Biochemist: The target is a HIT family protein from Actinomycetes: MTPEPPADCPFCQILAGRAPAHIITEWSDAIAIVPLRPCSPTHRLVIPRVHVKDVREDLDVTTATVRRAIELALDTGADFQLIANTGPDAEQTVDHAHLHVIGREAGDGLNLWPQRNKQPTTEGSAASWRRQQKAAR

The starting minibinder is: SKEDQEIAEETVEVFDEAAEKFFKKLRKAKKAGASEEEAYQKAQEVFIQEMKNKQITDDVLEDLKNIAEKLKNVPAGKKLKQYLGIIMQ

Computed backbone of the complex, before any changes:
């Protein structure tokens, strides 16, 4: 029987070929994907094949993942940022270690540090979406 | 709430359909001789286009995160959270 958490992990589903992802690079120990909502044209995620919750859980896995992320970034020749959101207070939303690789250049307009807070609306956007879908029928 | 549960269920259906079209396109592109990376790129464009066709905007996705958290112990909410993990990083 399969272990519980890997079946619920979105990245494990991608690794198993059961969830959609734009995979651009495959290594024996990791993959690189283009996220569905990239913050820039160069935004990539590097994801270890081994399920670990975050970069703290297994430093050997983390080190190998960092190597792959840097290899990917070096192919571009650009300056870049590596970002590991670690823990919910650091905005980690998927409990499977991953590294963001984001190329940078002067004037690119990216504001990755610091970020401003966003205010929610009084009516949920998903509720408005549902009404719009029904009306379009 | 009942409305939240209906939104989660309907949205999961949208994402299920988009994922099905993704894998169909992936298979077709590979069969037609596309490289692996080209096939994934074409399949992802299909998934993105399906989200656009259903008007799944960034604002909608942010609110869906809140709904999935409220429904974290309900099957539709769990499936929604899995999709959001794929879509939103």

Structural biologist: All structures and changes in binding discussed here are predictions, not measurements.

Biochemist: What do the binder substitutions K54H, I87R and Q89S do together?

Structural biologist: I87 rests against target L36, Q89 grazes target residues including F11 and H100, and K54 has no lasting contact. The variant ranks lower. R87 only brushes target P35 and R37, while H54 and S89 hold nothing. Trading a hydrophobic contact for a positive charge near an arginine may be the cost, though no substitution is isolated.

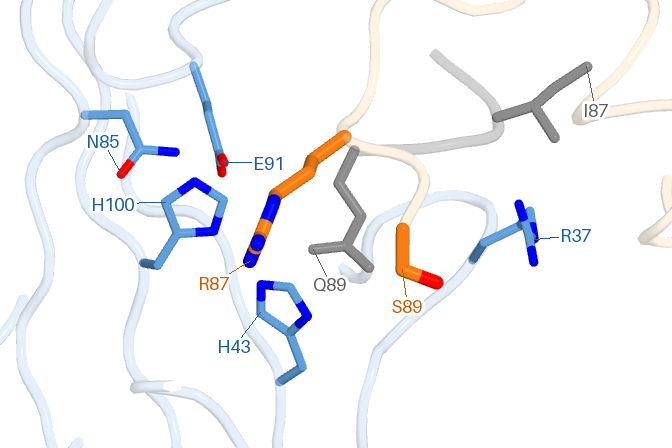
Q89S and I87R near target R37, H43 and H100, with old side chains in gray overlaid on the new pose, new ones in orange and target residues in blue. Each close-up shows one of several predicted models, with close polar atoms joined by dashes; only those that persist from model to model count as bonds in the text.

Biochemist: And E37I, in helix 2?

Structural biologist: E37 lies against target I24. The substitution is predicted to be tolerated. Isoleucine keeps that contact without evident benefit, so the parent sequence stays; only variants that rank higher replace it.

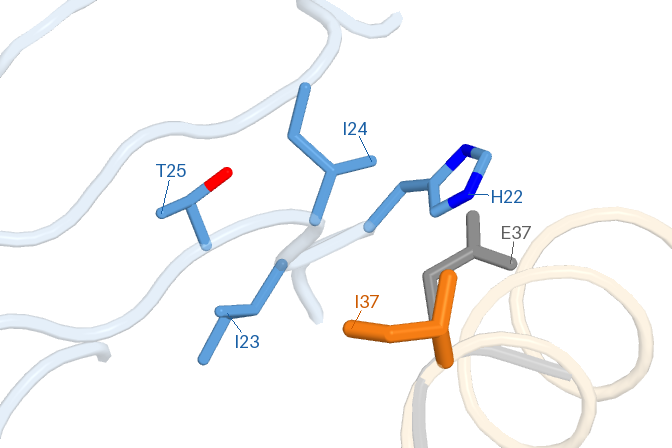
E37I beside target H22, I23 and I24.

Biochemist: What about I86F, in helix 4?

Structural biologist: I86 touches target P10 and I14. The calculation disfavors the change. Phenylalanine reaches target I14, A21 and L36 but leaves P10, suggesting that the ring fits differently from the compact, branched isoleucine.

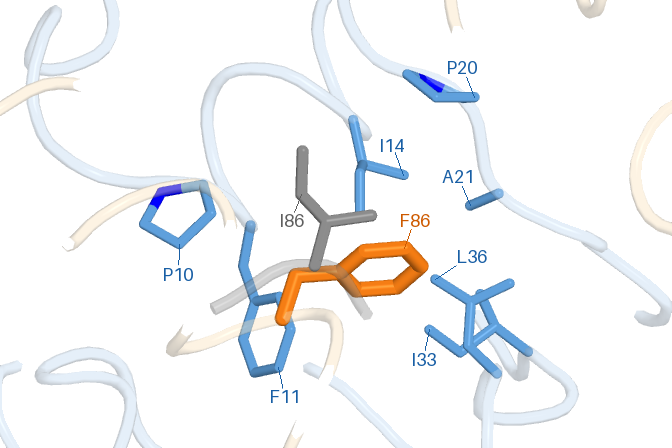
I86F among target P10, I14, A21 and L36.

Biochemist: How do I7T, F22S and I67L fare?

Structural biologist: Only F22, in helix 1, engages the target, at P20 and A21. This is a poorer predicted binder. Serine loses both contacts, binder A19 leaves target P20, and binder F23 leaves target G17 and R18. Losing the ring is the likeliest cause, although the other substitutions could affect the fold.

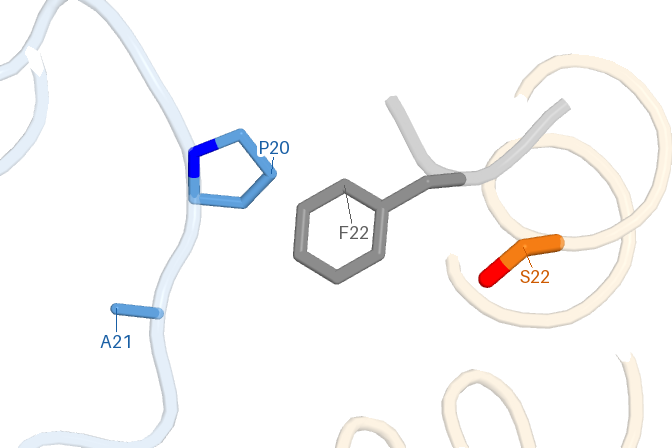
F22S beside target P20 and A21.

Biochemist: Does I56V matter?

Structural biologist: I56 is a loop residue without a stable target partner. The ranking is essentially unchanged. Valine has no partner either, so the interface probably never feels the missing carbon.

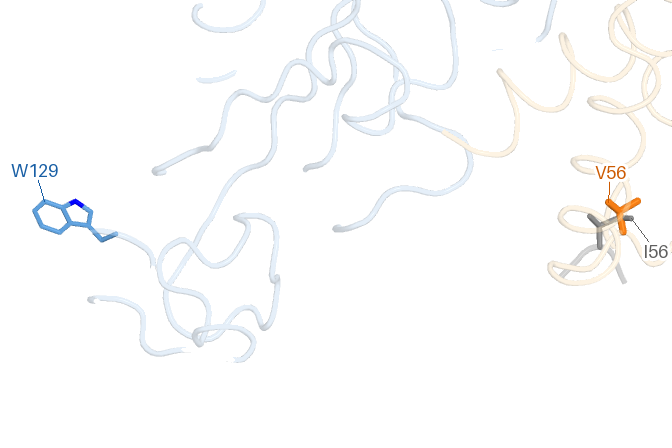
I56V with target W129.

Biochemist: What happens with F23V, Q55M and I56H?

Structural biologist: F23, in helix 1, covers the target loop from G17 to P20; the other two make no regular contact. The variant ranks far lower. It cannot be placed reliably on the target, so its contacts are unknown. Valine is plausibly too small to cover that loop, but the accompanying substitutions may contribute.

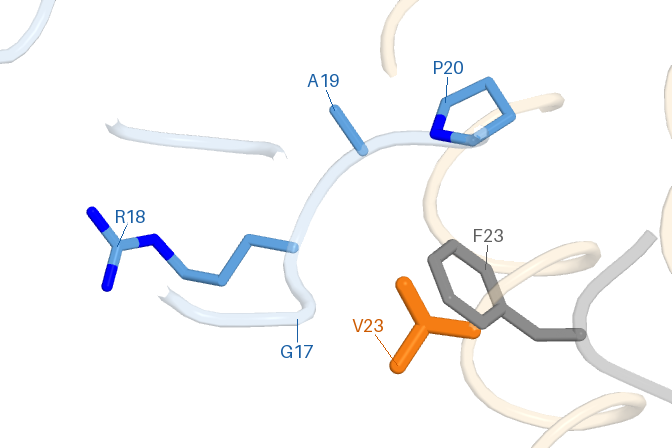
F23V with target G17, R18, A19 and P20.

Biochemist: And D59N, in helix 3?

Structural biologist: D59 has no persistent contact with the target. The prediction is neutral. Asparagine meets target T122, outside the main site, which apparently adds little.

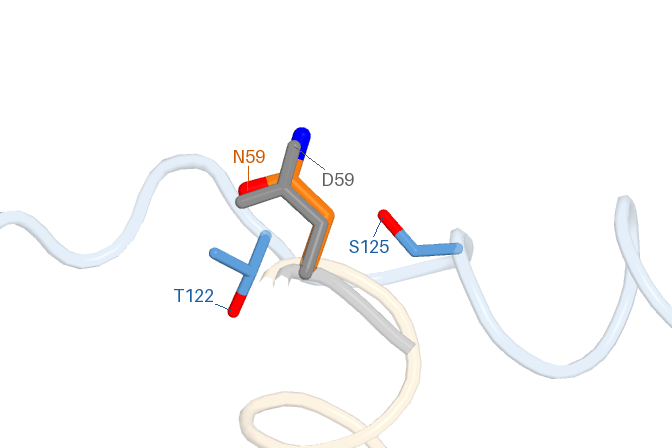
D59N near target T122 and S125.

Biochemist: What does K54Q do?

Structural biologist: K54, in helix 2, lacks a regular target partner. The variant ranks level with the parent sequence. A hydrogen bond to target W129 appears, but it uses the backbone of Q54 and seems to carry little weight.

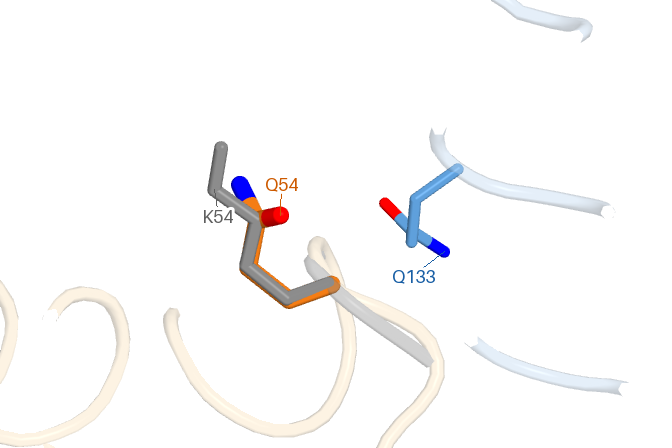
K54Q near target Q133.

Biochemist: And its neighbor, with Q55G?

Structural biologist: Q55 sits in a loop with no lasting hold on the target. Glycine is predicted to be tolerated. It forms no contact either, so the side chain looks dispensable.

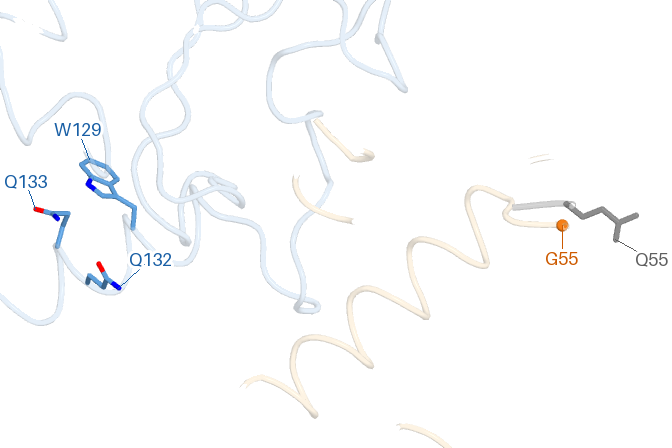
Q55G with target W129, Q132 and Q133.

Biochemist: What about E10W, in helix 1?

Structural biologist: E10 does not consistently touch the target. Predicted binding hardly moves. Tryptophan also finds no partner, and a large hydrophobic surface presumably helps only when it has something to cover.

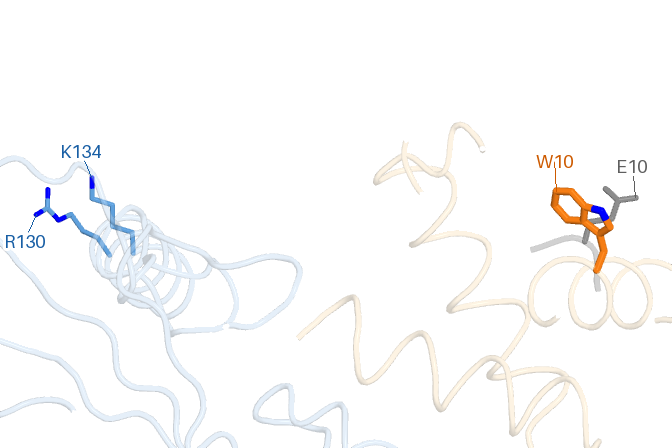
E10W with target R130 and K134.

Biochemist: How does Q82L fare?

Structural biologist: Q82, in helix 4, skims target A7, D8 and P10. The calculation favors leucine, and this variant becomes the parent sequence. L82 settles against target D8, C9, P10 and Q13. A nonpolar side chain probably suits the cysteine and proline surface better than an amide, which must shed water to be buried.

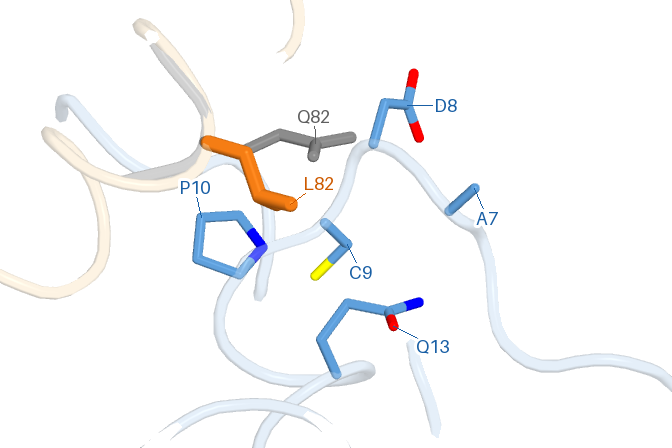
Q82L beside target D8, C9, P10 and Q13.

Biochemist: From there, what do I48K, L82F and I86F do?

Structural biologist: I48 touches target L36, L82 has the contacts just described, and I86 now meets target P10 and A19. The combination ranks lower. K48 still reaches target L36, F82 adds target A19, and F86 meets target P10 and P20. Contact alone does not explain the drop; charge beside a leucine or crowding by the rings might, and I86F is also disfavored alone.

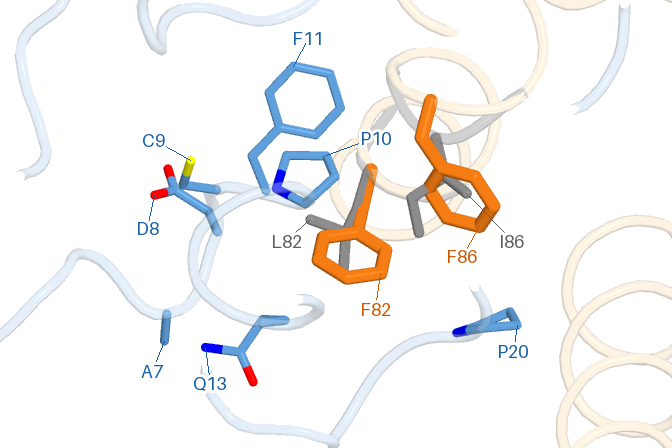
L82F and I86F near target C9, P10, Q13 and P20, with the old binder overlaid on the new pose.

Biochemist: And I86W by itself?

Structural biologist: Again I86 starts against target P10 and A19. Tryptophan is predicted to be damaging. It spreads across target P10, I14, P20 and L36, yet, as with phenylalanine, wider reach does not pay. I infer that shape matters more than size here.

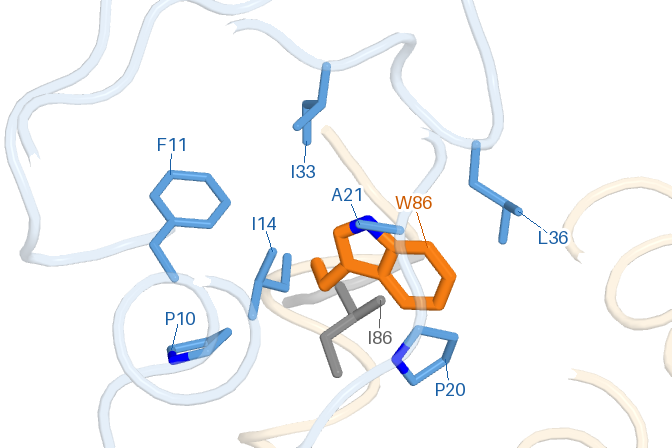
I86W among target P10, I14, P20 and L36.

Biochemist: What about D58W, in helix 3?

Structural biologist: D58 forms a salt bridge with target R37. The variant ranks about the same. Tryptophan lies against that arginine, while binder L61 loses touch with it, so one kind of interaction may be compensating for the others.

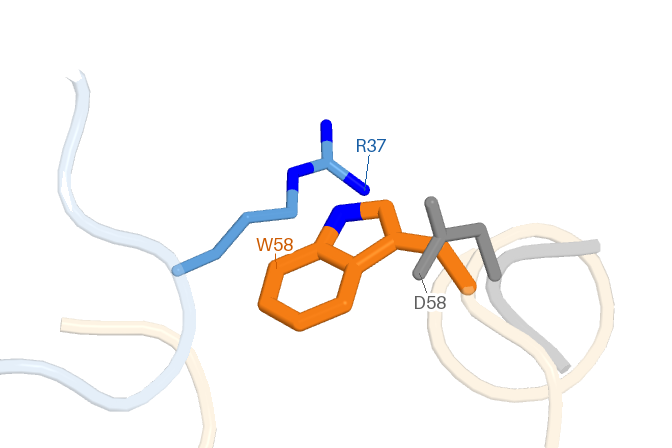
D58W beside target R37.

Biochemist: What happens with Y40S?

Structural biologist: Y40, in helix 2, leans on target H22 and I23. Serine gives a better predicted binder and joins L82 in the parent sequence. S40 still touches target H22 and hydrogen-bonds to the backbone of target I23, while binder Q44 gains target A21. The short side chain probably positions its hydroxyl where the much longer tyrosine cannot.

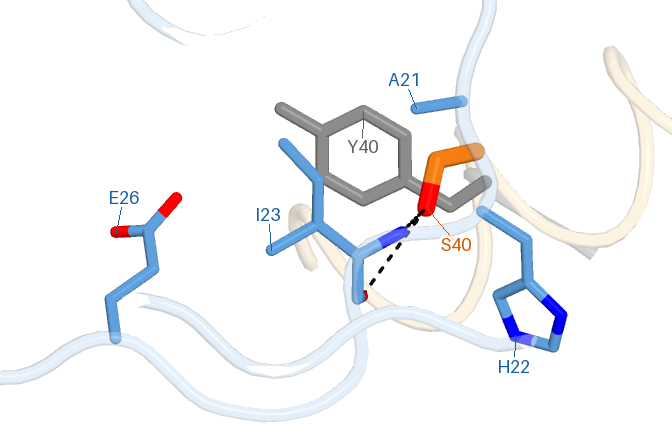
Y40S near target A21, H22 and I23.

Biochemist: And L61R?

Structural biologist: L61, in helix 3, lies along target R37. Arginine is strongly disfavored by the calculation. No dependable binding arrangement emerges, but repulsion between the two arginines is a reasonable guess. Since the D58W variant loses the leucine's contact harmlessly, the added charge or disturbed binder packing seems likelier than that loss alone.

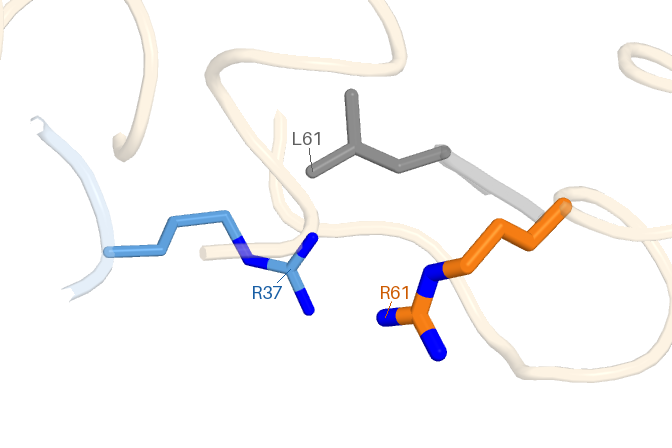
L61R beside target R37, with the variant overlaid on the earlier pose.

Biochemist: What does the charge reversal E36K do?

Structural biologist: E36, in helix 2, sits near the equally negative target E26. The ranking stays about level, so the substitution is not kept. K36 makes a salt bridge with target E26, but binder F23 loses target P20 and binder I87 loses target R37, which may offset the gain.

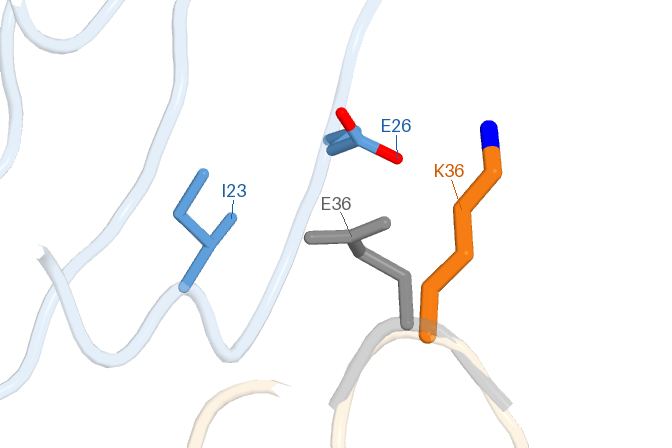
E36K near target I23 and E26.

Biochemist: And E36K combined with E37S and D63N?

Structural biologist: E36 faces target E26, E37 touches target I24, and D63 has no stable partner. This variant ranks higher, and all three substitutions enter the parent sequence. K36 both rests against target E26 and forms the salt bridge, S37 only grazes target H22 through I24, and N63 stays unengaged. Binder A19 also regains target P20. Removing negative charge near the target's glutamate may help, but E36K alone is neutral, so the credit belongs to the combination.

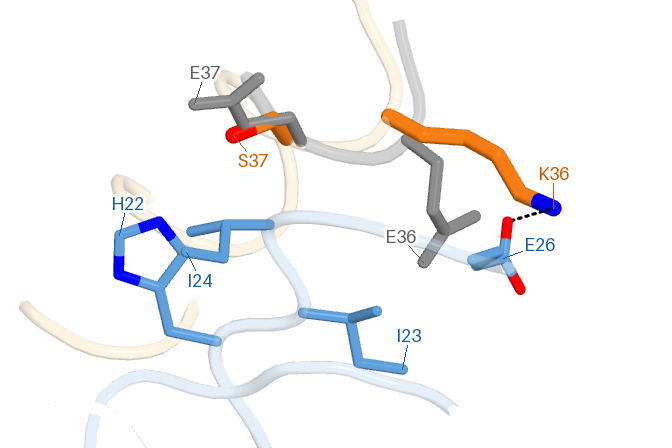
E37S and E36K near target H22, I23, I24 and E26.

Biochemist: How do L61D, I86W and Q89Y fare?

Structural biologist: L61 contacts target R37, I86 contacts target P10 and A19, and Q89 now nestles against target F11 and L45. The variant is a much poorer predicted binder. Its placement is too uncertain to read contacts from. I86W is already disfavored alone, and aspartate, like arginine, puts a charge in place of the nonpolar L61, but the blame cannot be divided.

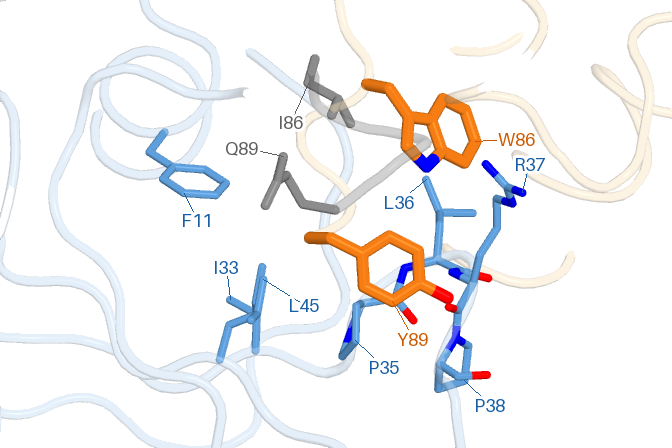
Q89Y and I86W near target F11, L36 and L45, with the variant overlaid on the earlier pose.

Biochemist: Which sequence ranks highest overall?

Structural biologist: The one carrying E36K, E37S, Y40S, D63N and Q82L, which ranks far above the start and has a confidently predicted interface: SKEDQEIAEETVEVFDEAAEKFFKKLRKAKKAGASKSEASQKAQEVFIQEMKNKQITDDVLENLKNIAEKLKNVPAGKKLKLYLGIIMQ

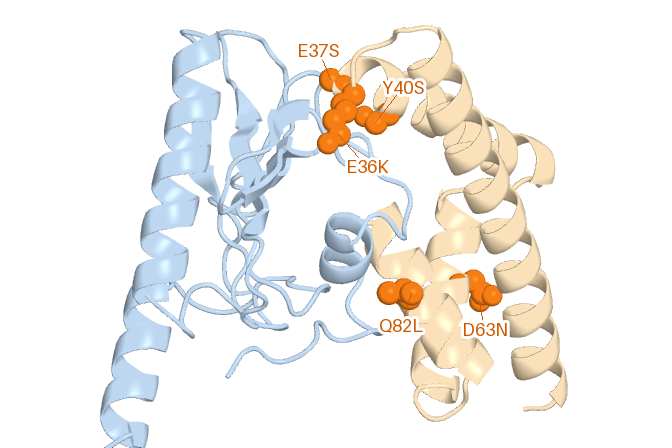
The whole final complex, with the target in pale blue, the binder in pale orange and side chains differing from the start as orange spheres.

Biochemist: So what does this target want from a binder?

Structural biologist: The predictions favor hydrophobic cover for its loops. Binder F22 and F23 lay aromatic rings over target G17 through A21, while binder F47, I48 and I87 surround target L36. Around target P10, the preference is for medium aliphatic side chains, leucine at binder position 82 and isoleucine at 86.

Along helix 2, they favor a small hydrogen-bonding residue at 40 for the backbone of target I23, and lysine at 36 opposite target E26 when S37 and N63 accompany it. Target R37 is met by binder L61 and D58, although tryptophan is tolerated at 58.

They argue against aromatics at 86 and charge at 61 and, from combined substitutions only, against shrinking F22 or F23 or putting positive charge at 48 or 87. Single substitutions away from the main site make little predicted difference.